Antibody side chains against an HTH LysR-type domain

How does an antibody grip a surface where charged and greasy side chains lie side by side? This largely helical site mixes acidic groups and an arginine with leucine, methionine and valine. A binder has to cover the nonpolar parts while compensating polar groups for the water they lose. The target is an HTH LysR-type domain-containing protein from Phyllobacteriaceae, possibly just one domain of it, and the binder is an antibody Fv. Every structure and outcome here reflects a computer model's view of the interface, not an experiment.

Target sequence: MDMIEAMKVAVAVARHNSFSSASRDLRLSAASVSRIVADLEADLGVRLFNRTTRQINLTDAGMEFVQKSTCLLEELDLMRSAVRERHDTPAASSTSPA

Starting design: VH: EVKLVESGGDLVKPGGSLKLSCAASGFTVSVYSMSWVRQTPDKRLEWVATIDVILGKIYYPDSVKGRFTISRDNAKNTLYLQIDSLKSEDTAIYFCARAIGGLAMLYWGQGTSVTVSS VL: DIVMTQSPATLSVTPGDRVSLSCRASQTVYTFLHWYQQKSHESPRLLIKFASTLLSGIPSRFSGSGSGSDFTLSINSVEPEDVGVYYCQNTLQWPVTFGGGTKLEIK

The two are predicted to dock like this:
């Protein structure tokens, strides 16, 4: 399971409040989005989303997972950008990871 | 220190265009989600654009979609907002902001004023 | 769109008072709710993220509570420097939306 992809899918589903809208935004099939969420829930051993209405509802675990995933994805992006700047910047680097 | 400085606000007629700039210092603009938020004369805040680094996408509310374009120039460390087909309801102070948690606005510039009037 | 409704529109208090500002969402935003302060002639300042997490450098007299659709910003002993407008913000889903604000003023 690609955990980074799974985190992005969970965040997108929450932000669009819709599996179909998230699938269009991510340019994934609706089947792929559903499978990724199901695999993620199986891996974590908890449900992240309830589908008992026409709307999608986050569980308490889903709320925590989406909030923490957002923070982790930001940190990952910061790390990747810091590595690129040290190796691609023609001038002296202004930032380095501590 | 993190600093954001907006410029390019002006008085324009309906149907006109402006390009707003947000010069960033103390951080690299390309590594953070960046947003534009406007404050209308009645003091209400309205989000108008985001470059989201988490999902790698650009988002707009329906009120400005098709008329506003967010972009950035990484060499100049500057965020832009192109605002076209201006309407009187676009009159506002436009802030740029660096987001955290993807969407909460941690750092704000001082704002640049746009007035759309006949 | 998630509508954020703040009350009261204006709150007049005496220094030292404990005050509470209300924010209600038209549907659940869980804890994806943030609070801002805007002083006269300044840009907004993030006070609280995710309903209850106080930002570094914000005085401990500020606190946030609530989840779902009902949220409260509390100031346990108002100081004259707290004068300004307070906004809540939904970040659960697009579009991100702000409340109309509560103006805090000193009698």
């Amino acid at each position: 399971m690609d955990m980074i992809e799974a985190m992005k899918v969970a965040v997108a589903v929450a932000r669009h409040n819709s599996f179909s809208s998230a699938s269009r935004d991510l340019r994934l099939s609706a089947a792929s989005v559903s499978r990724i969420v199901a695999d993620l829930e199986a891996d974590l051993g908890v449900r992240l989303f309830n589908r008992t209405t026409r709307q999608i509802n986050l569980t308490d675990a889903g709320m925590e997972f989406v909030q923490k995933s957002t923070c982790l994805l930001e940190e990952l992006d910061l790390m990747r950008s810091a590595v690129r700047e040290r190796h691609d910047t023609p001038a002296a680097s202004s930032t380095s990871p501590a | 220190e993190v600093k954001l400085v907006e410029s390019g606000g002006d008085l324009v007629k309906p149907g006109g265009s402006l390009k707003l700039s947000c010069a960033a210092s103390g951080f690299t603009v390309s590594v953070y989600s960046m947003s534009w938020v406007r404050q209308t004369p009645d003091k209400r805040l309205e989000w108008v654009a985001t470059i989201d680094v988490i999902l790698g996408k650009i988002y707009y509310p329906d009120s400005v979609k098709g008329r506003f374009t967010i972009s950035r120039d990484n060499a100049k460390n500057t965020l832009y907002l192109q605002i076209d087909s201006l309407k009187s309801e676009d009159t506002a102070i436009y802030f740029c902001a660096r987001a955290i948690g993807g969407l909460a606005m941690l750092y704000w510039g001082q704002g640049t004023s746009v007035t759309v009037s006949s | 769109d998630i509508v954020m409704t703040q009350s009261p529109a204006t709150l007049s208090v005496t220094p030292g008072d404990r005050v509470s500002l209300s924010c209600r969402a038209s549907q659940t935003v869980y804890t994806f709710l943030h609070w801002y302060q805007q002083k006269s002639h300044e840009s907004p300042r993030l006070l609280i993220k995710f309903a209850s997490t106080l930002l570094s450098g914000i005085p401990s007299r500020f606190s946030g509570s609530g989840s779902g659709s009902d949220f409260t910003l509390s100031i346990n002993s108002v100081e004259p420097e707290d004068v300004g407008v307070y906004y809540c913000q939904n970040t659960l889903q697009w579009p991100v939306t702000f409340g109309g604000g509560t103006k805090l003023e000193i009698k």

Residues are numbered sequentially along each chain, without an antibody numbering scheme. Each mutant is made from, and compared with, the best design so far, called the working design.

1. Heavy-chain Val53Arg, in CDR-H2, outperforms the starting design in silico. Valine only grazes target Asp77, whereas arginine forms a salt bridge with it. A long, positive side chain appears to suit this acidic stretch of helix, and the mutant becomes the working design.

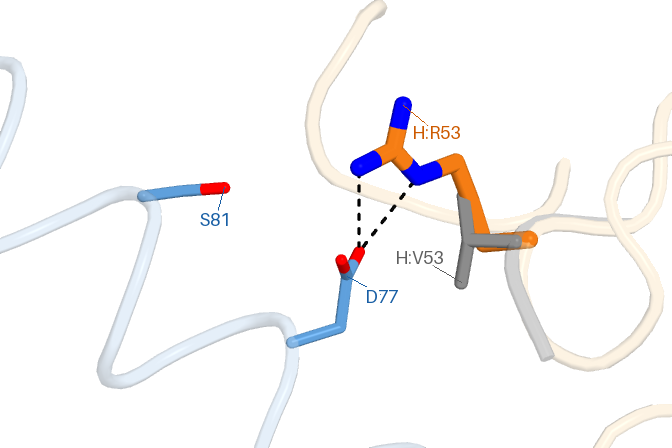
Heavy-chain Val53Arg beside target Asp77 and Ser81, with the old side chain gray, the new one orange and target residues blue. Throughout, dashed lines are the polar contacts of just the one model drawn; a bond that most other predictions lack is treated as absent in the text.

2. Heavy-chain Tyr32Val, Arg53Phe and Lys57Asp, together with light-chain Phe32Trp, underperform badly in silico. The original residues meet target Leu78, Asp77, Asp25 and the Val66/Gln67 pair, respectively. The mutant cannot be placed reliably, so there are no new contacts to read. Phenylalanine cannot keep the salt bridge, but with four mutations the blame cannot be assigned, and all are discarded.

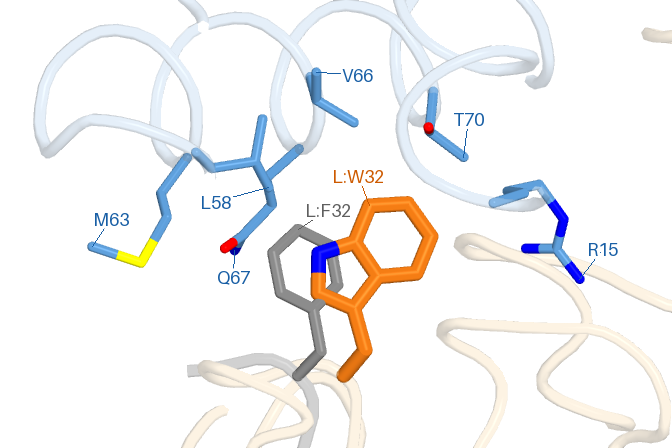
Light-chain Phe32Trp with target Arg15, Leu58, Met63, Val66, Gln67 and Thr70.

3. Light-chain Tyr30Phe, in CDR-L1, ties with the working design in silico. Removing the hydroxyl removes a hydrogen bond to the backbone of target Leu58, but the ring still lies against Leu58 and Met63, and light-chain Phe32 now reaches Met63 too. The hydroxyl seems dispensable in this setting. With nothing gained, tyrosine stays.

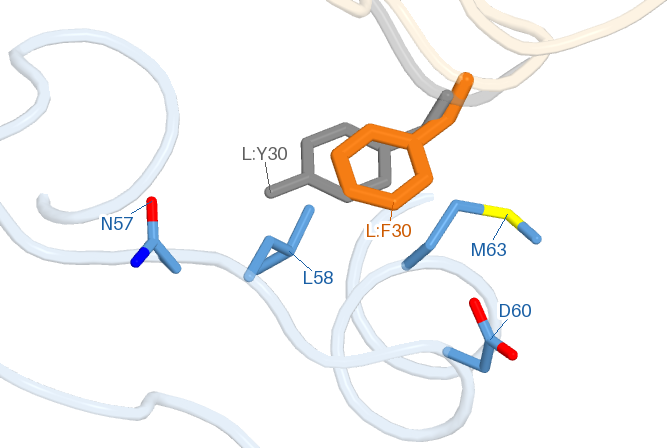
Light-chain Tyr30Phe near target Asn57, Leu58, Asp60 and Met63.

4. With heavy-chain Tyr32Arg and Arg53Pro plus light-chain Tyr30Phe and Phe32Leu, the mutant underperforms by a wide margin in silico. No dependable binding geometry emerges. Tyr30Phe is harmless alone, so suspicion falls on the others, which replace the rings against target Leu78 and Val66 and remove the charge facing Asp77. Their effects cannot be separated, and the working design stands.

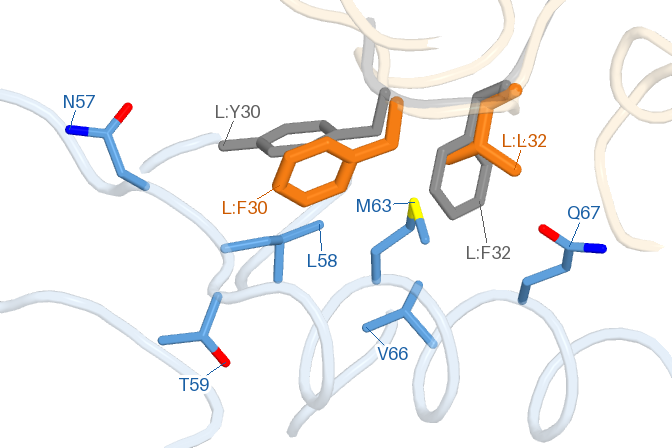
Light-chain Tyr30Phe and Phe32Leu, laid onto the earlier design's pose, with target Asn57, Leu58, Met63, Val66 and Gln67.

5. Heavy-chain Tyr32Trp and Arg53Asn, combined with light-chain Gln93Val and Trp94Val, underperform in silico. Tryptophan keeps the contact with target Leu78, but asparagine hardly reaches Asp77. In CDR-L3, Val93 gives up glutamine's packing against target Arg15 and Asn17, while Val94 preserves the backbone hydrogen bond to Arg15. The missing salt bridge is a plausible cause, though it is not isolated. None of these mutations is kept.

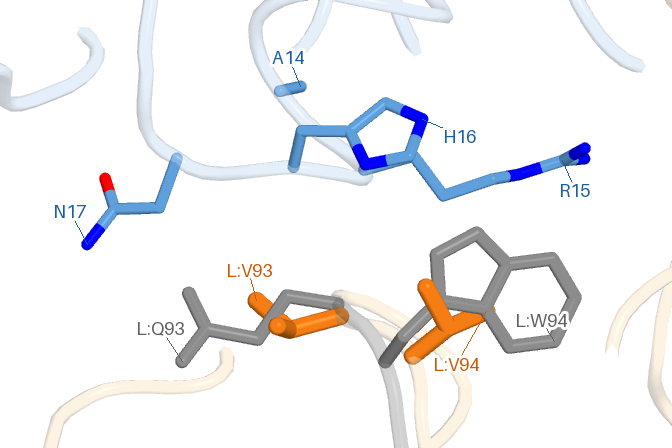
Light-chain Gln93Val and Trp94Val beside target Ala14, Arg15, His16 and Asn17.

6. Heavy-chain Lys57Gly, in CDR-H2, outperforms the working design in silico. Lysine rests on target Asp25 and hydrogen-bonds to its backbone, but also brings a positive charge close to target Arg27. Glycine makes no lasting contact, and nearby heavy-chain Leu55 gains one with target Val11. Relief of repulsion, or a more adaptable loop, may outweigh the lost bond. Gly57 is carried forward.

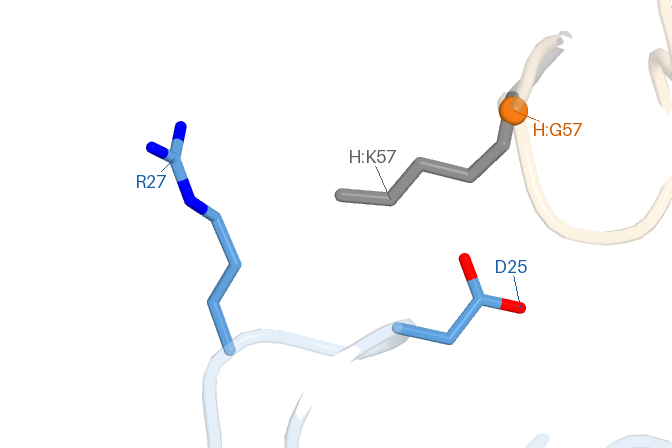
Heavy-chain Lys57Gly with target Asp25 and Arg27.

7. In silico, heavy-chain Ile54Asn underperforms severely. This CDR-H2 isoleucine nestles against target Thr70, Leu73 and Glu74, while asparagine merely brushes Leu73 and Asp77. Heavy-chain Asp52 also loses its salt bridge to target Arg15, and heavy-chain Leu55 leaves target Lys8 and Val11. A nonpolar side chain here probably seats the whole loop, so isoleucine is retained.

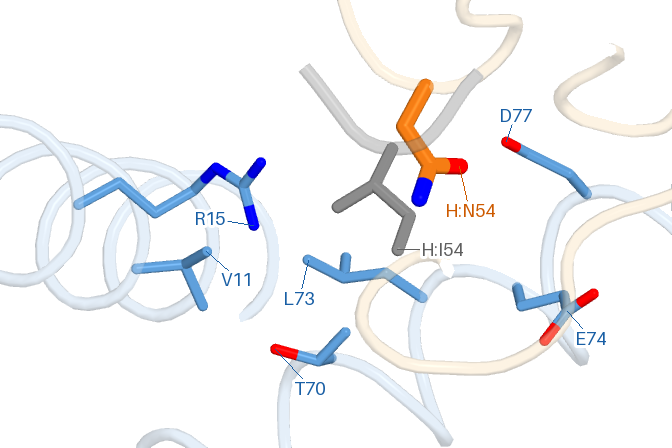
Heavy-chain Ile54Asn among target Val11, Arg15, Thr70, Leu73, Glu74 and Asp77.

8. Light-chain Leu92Phe, in CDR-L3, underperforms in silico. Leucine only skims target Ala14, Arg15 and Leu58, and the larger ring settles against Ala14 and Leu58. The contacts do not explain the decline, a reminder that more packing need not mean a better design. Leucine remains.

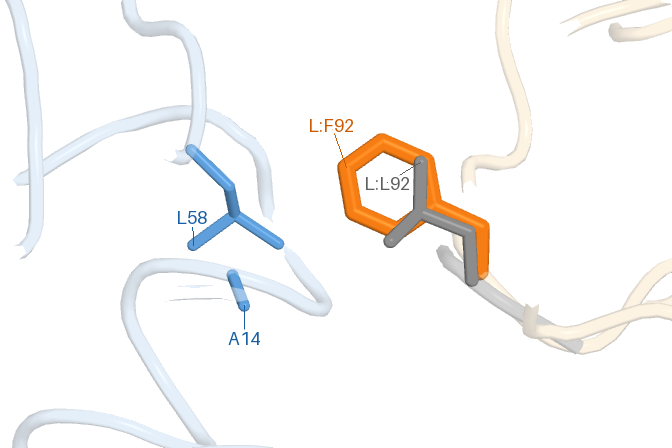
Light-chain Leu92Phe next to target Ala14 and Leu58.

9. Light-chain Thr31Asn, in CDR-L1, leaves performance in silico essentially unchanged. Both side chains hydrogen-bond to target Gln67, although only threonine also leans on Met63. Either small polar residue seems adequate, and the working design keeps threonine.

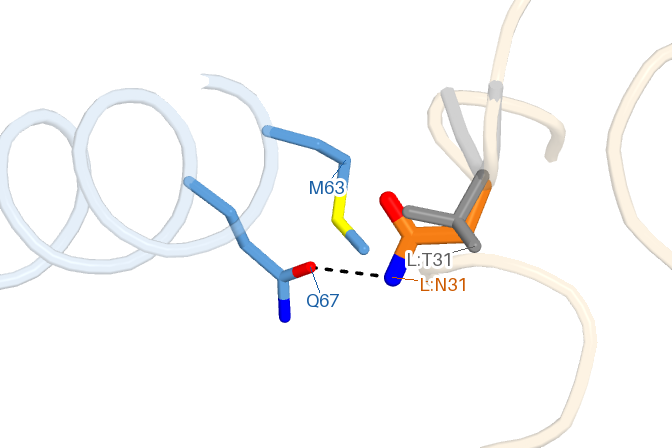
Light-chain Thr31Asn with target Met63 and Gln67.

10. Heavy-chain Leu55Gln, Tyr59Lys and Ile100Arg, along with light-chain Trp94Tyr, outperform the working design in silico. The antibody shifts on the target. In CDR-H3, Arg100 forms a salt bridge with target Glu75, where isoleucine only grazed Glu74. Gln55 trades target Lys8, Val11 and Ala12 for Arg15. Lys59 and Tyr94 make no steady contact, giving up hydrogen bonds to target Asp25 and Arg15, respectively. Elsewhere in the heavy chain, Arg53 adds a hydrogen bond to target Ser81, Ile54 moves from target Thr70 and Leu73 toward Asp77, and Asp52 loses its bridge to Arg15. Better charge pairing along the acidic helix is a reasonable explanation, but no single mutation can claim the gain. All four enter the working design.

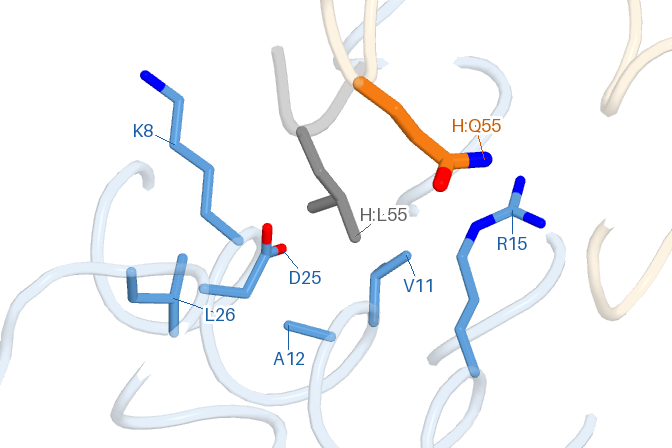
Heavy-chain Leu55Gln with target Lys8, Val11, Ala12, Arg15, Asp25 and Leu26.

11. Light-chain Leu92Ile performs on a par with the working design in silico. In the shifted arrangement, either residue lies against target Arg15 and hydrogen-bonds to it through the binder's backbone. That bond needs no particular side chain, which may be why a swap between isomers matters so little. The mutation is not adopted.

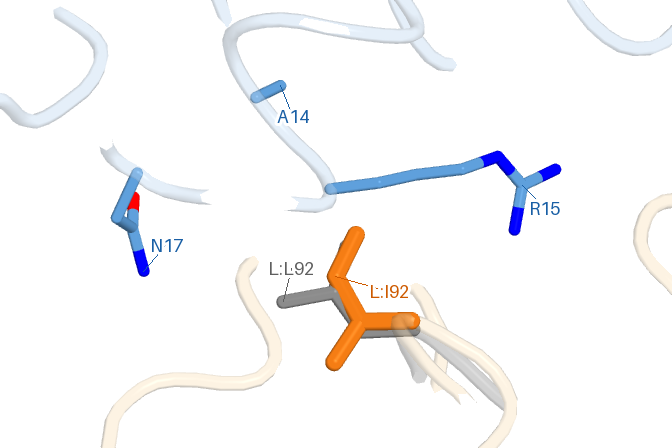
Light-chain Leu92Ile near target Ala14, Arg15 and Asn17.

12. The heavy-chain Arg53His mutant underperforms in silico. Arginine engages both target Asp77 and Ser81, while histidine, shorter and mostly neutral, holds neither. Its neighbors Ile54 and Gln55 also lose contact with target Glu74 and Arg15, respectively. As in mutant 1, reach and positive charge appear to count here, and arginine stays.

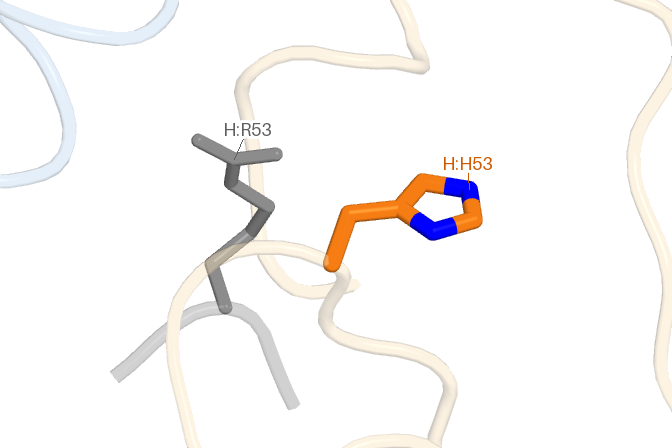
Heavy-chain Arg53His, with the old binder laid onto the new pose and no target residue close enough to be drawn.

13. Light-chain Phe50Asn, in CDR-L2, heavily underperforms in silico. The ring spans target Gln67 and Cys71, but asparagine touches only Gln67. The antibody moves, heavy-chain Gly102 loses its backbone hydrogen bond to target Glu74, and light-chain Phe32 lifts off target Thr70. The broad nonpolar ring probably braces contacts made by both chains, and it is kept.

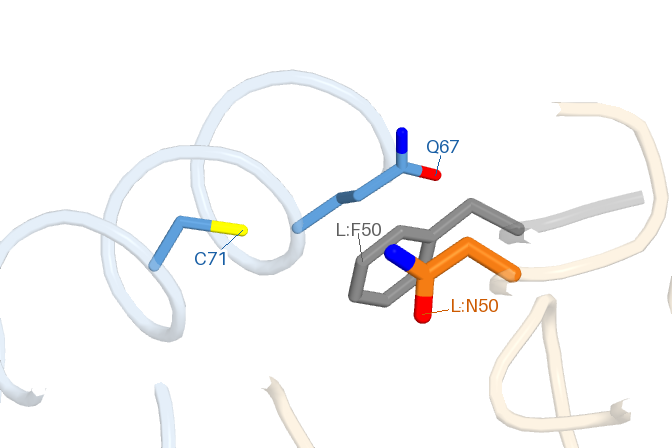
Light-chain Phe50Asn against target Gln67 and Cys71.

14. Heavy-chain Phe27Tyr and Thr28Asp, joined by light-chain Thr53Ser and Thr91Lys, underperform sharply in silico. Position 27 has no stable target contact either way, and light-chain position 53 remains at the fringe of target Gln67. In CDR-H1, however, Asp28 replaces threonine's packing on target Glu85 with a nearby like charge. In CDR-L3, Lys91 loses the backbone hydrogen bond to target Arg15. These two are the likelier culprits, though neither is tested alone, and the set is dropped.

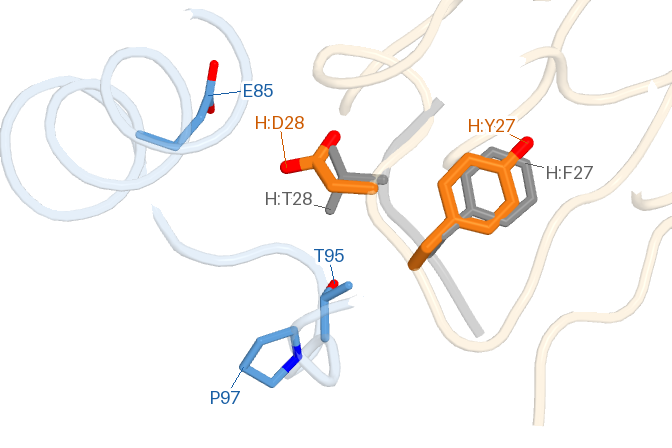
Heavy-chain Thr28Asp and Phe27Tyr with target Glu85, Thr95 and Pro97.

15. Heavy-chain Val31Ile, in CDR-H1, matches the working design in silico. Isoleucine keeps valine's contacts with target Leu78 and Ser81 and extends to Ala82 and Glu85. The extra reach brings no evident benefit, so valine stays.

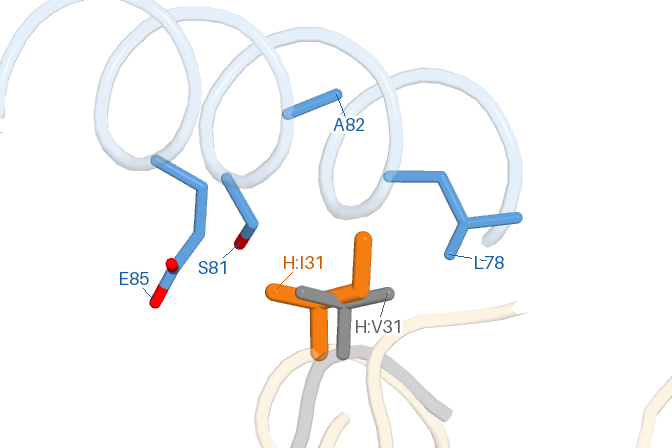
Heavy-chain Val31Ile beside target Leu78, Ser81, Ala82 and Glu85.

The best design overall is mutant 10, which carries heavy-chain Val53Arg, Leu55Gln, Lys57Gly, Tyr59Lys and Ile100Arg, and light-chain Trp94Tyr. It far outperforms the starting design in silico, and its interface is predicted with confidence.

Final design: VH: EVKLVESGGDLVKPGGSLKLSCAASGFTVSVYSMSWVRQTPDKRLEWVATIDRIQGGIKYPDSVKGRFTISRDNAKNTLYLQIDSLKSEDTAIYFCARARGGLAMLYWGQGTSVTVSS VL: DIVMTQSPATLSVTPGDRVSLSCRASQTVYTFLHWYQQKSHESPRLLIKFASTLLSGIPSRFSGSGSGSDFTLSINSVEPEDVGVYYCQNTLQYPVTFGGGTKLEIK

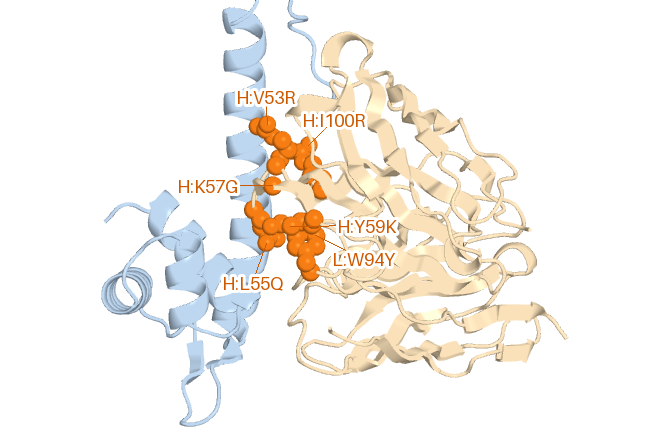
The whole final complex, with the target pale blue, the binder pale orange and side chains that differ from the start as orange spheres.

What does this target want from a binder? Along its acidic helix, the predictions favor long, positive side chains: heavy-chain Arg53 facing target Asp77 and Ser81 and, on less direct evidence, Arg100 facing Glu75. Between these acids, target Glu74 takes backbone hydrogen bonds from heavy-chain Gly101 and Gly102. The predictions also favor nonpolar support on that helix, from heavy-chain Ile54 and from light-chain Phe50 over target Gln67 and Cys71.

In the modelled complex, light-chain residues 91 to 93 hold target Arg15, and the rings of light-chain Phe32 and heavy-chain Tyr32 cover target Val66 and Leu78, though these two rings are never varied alone. There is some latitude elsewhere: tyrosine or phenylalanine at light-chain 30, threonine or asparagine at light-chain 31, leucine or isoleucine at light-chain 92, and valine or isoleucine at heavy-chain 31.

The predictions argue against small polar replacements for heavy-chain Ile54 or light-chain Phe50, against giving up heavy-chain Arg53 and, in the earlier arrangement, against phenylalanine at light-chain 92. They favor glycine over lysine at heavy-chain 57 and, more tentatively, keeping like charges away from target Arg27 and Glu85.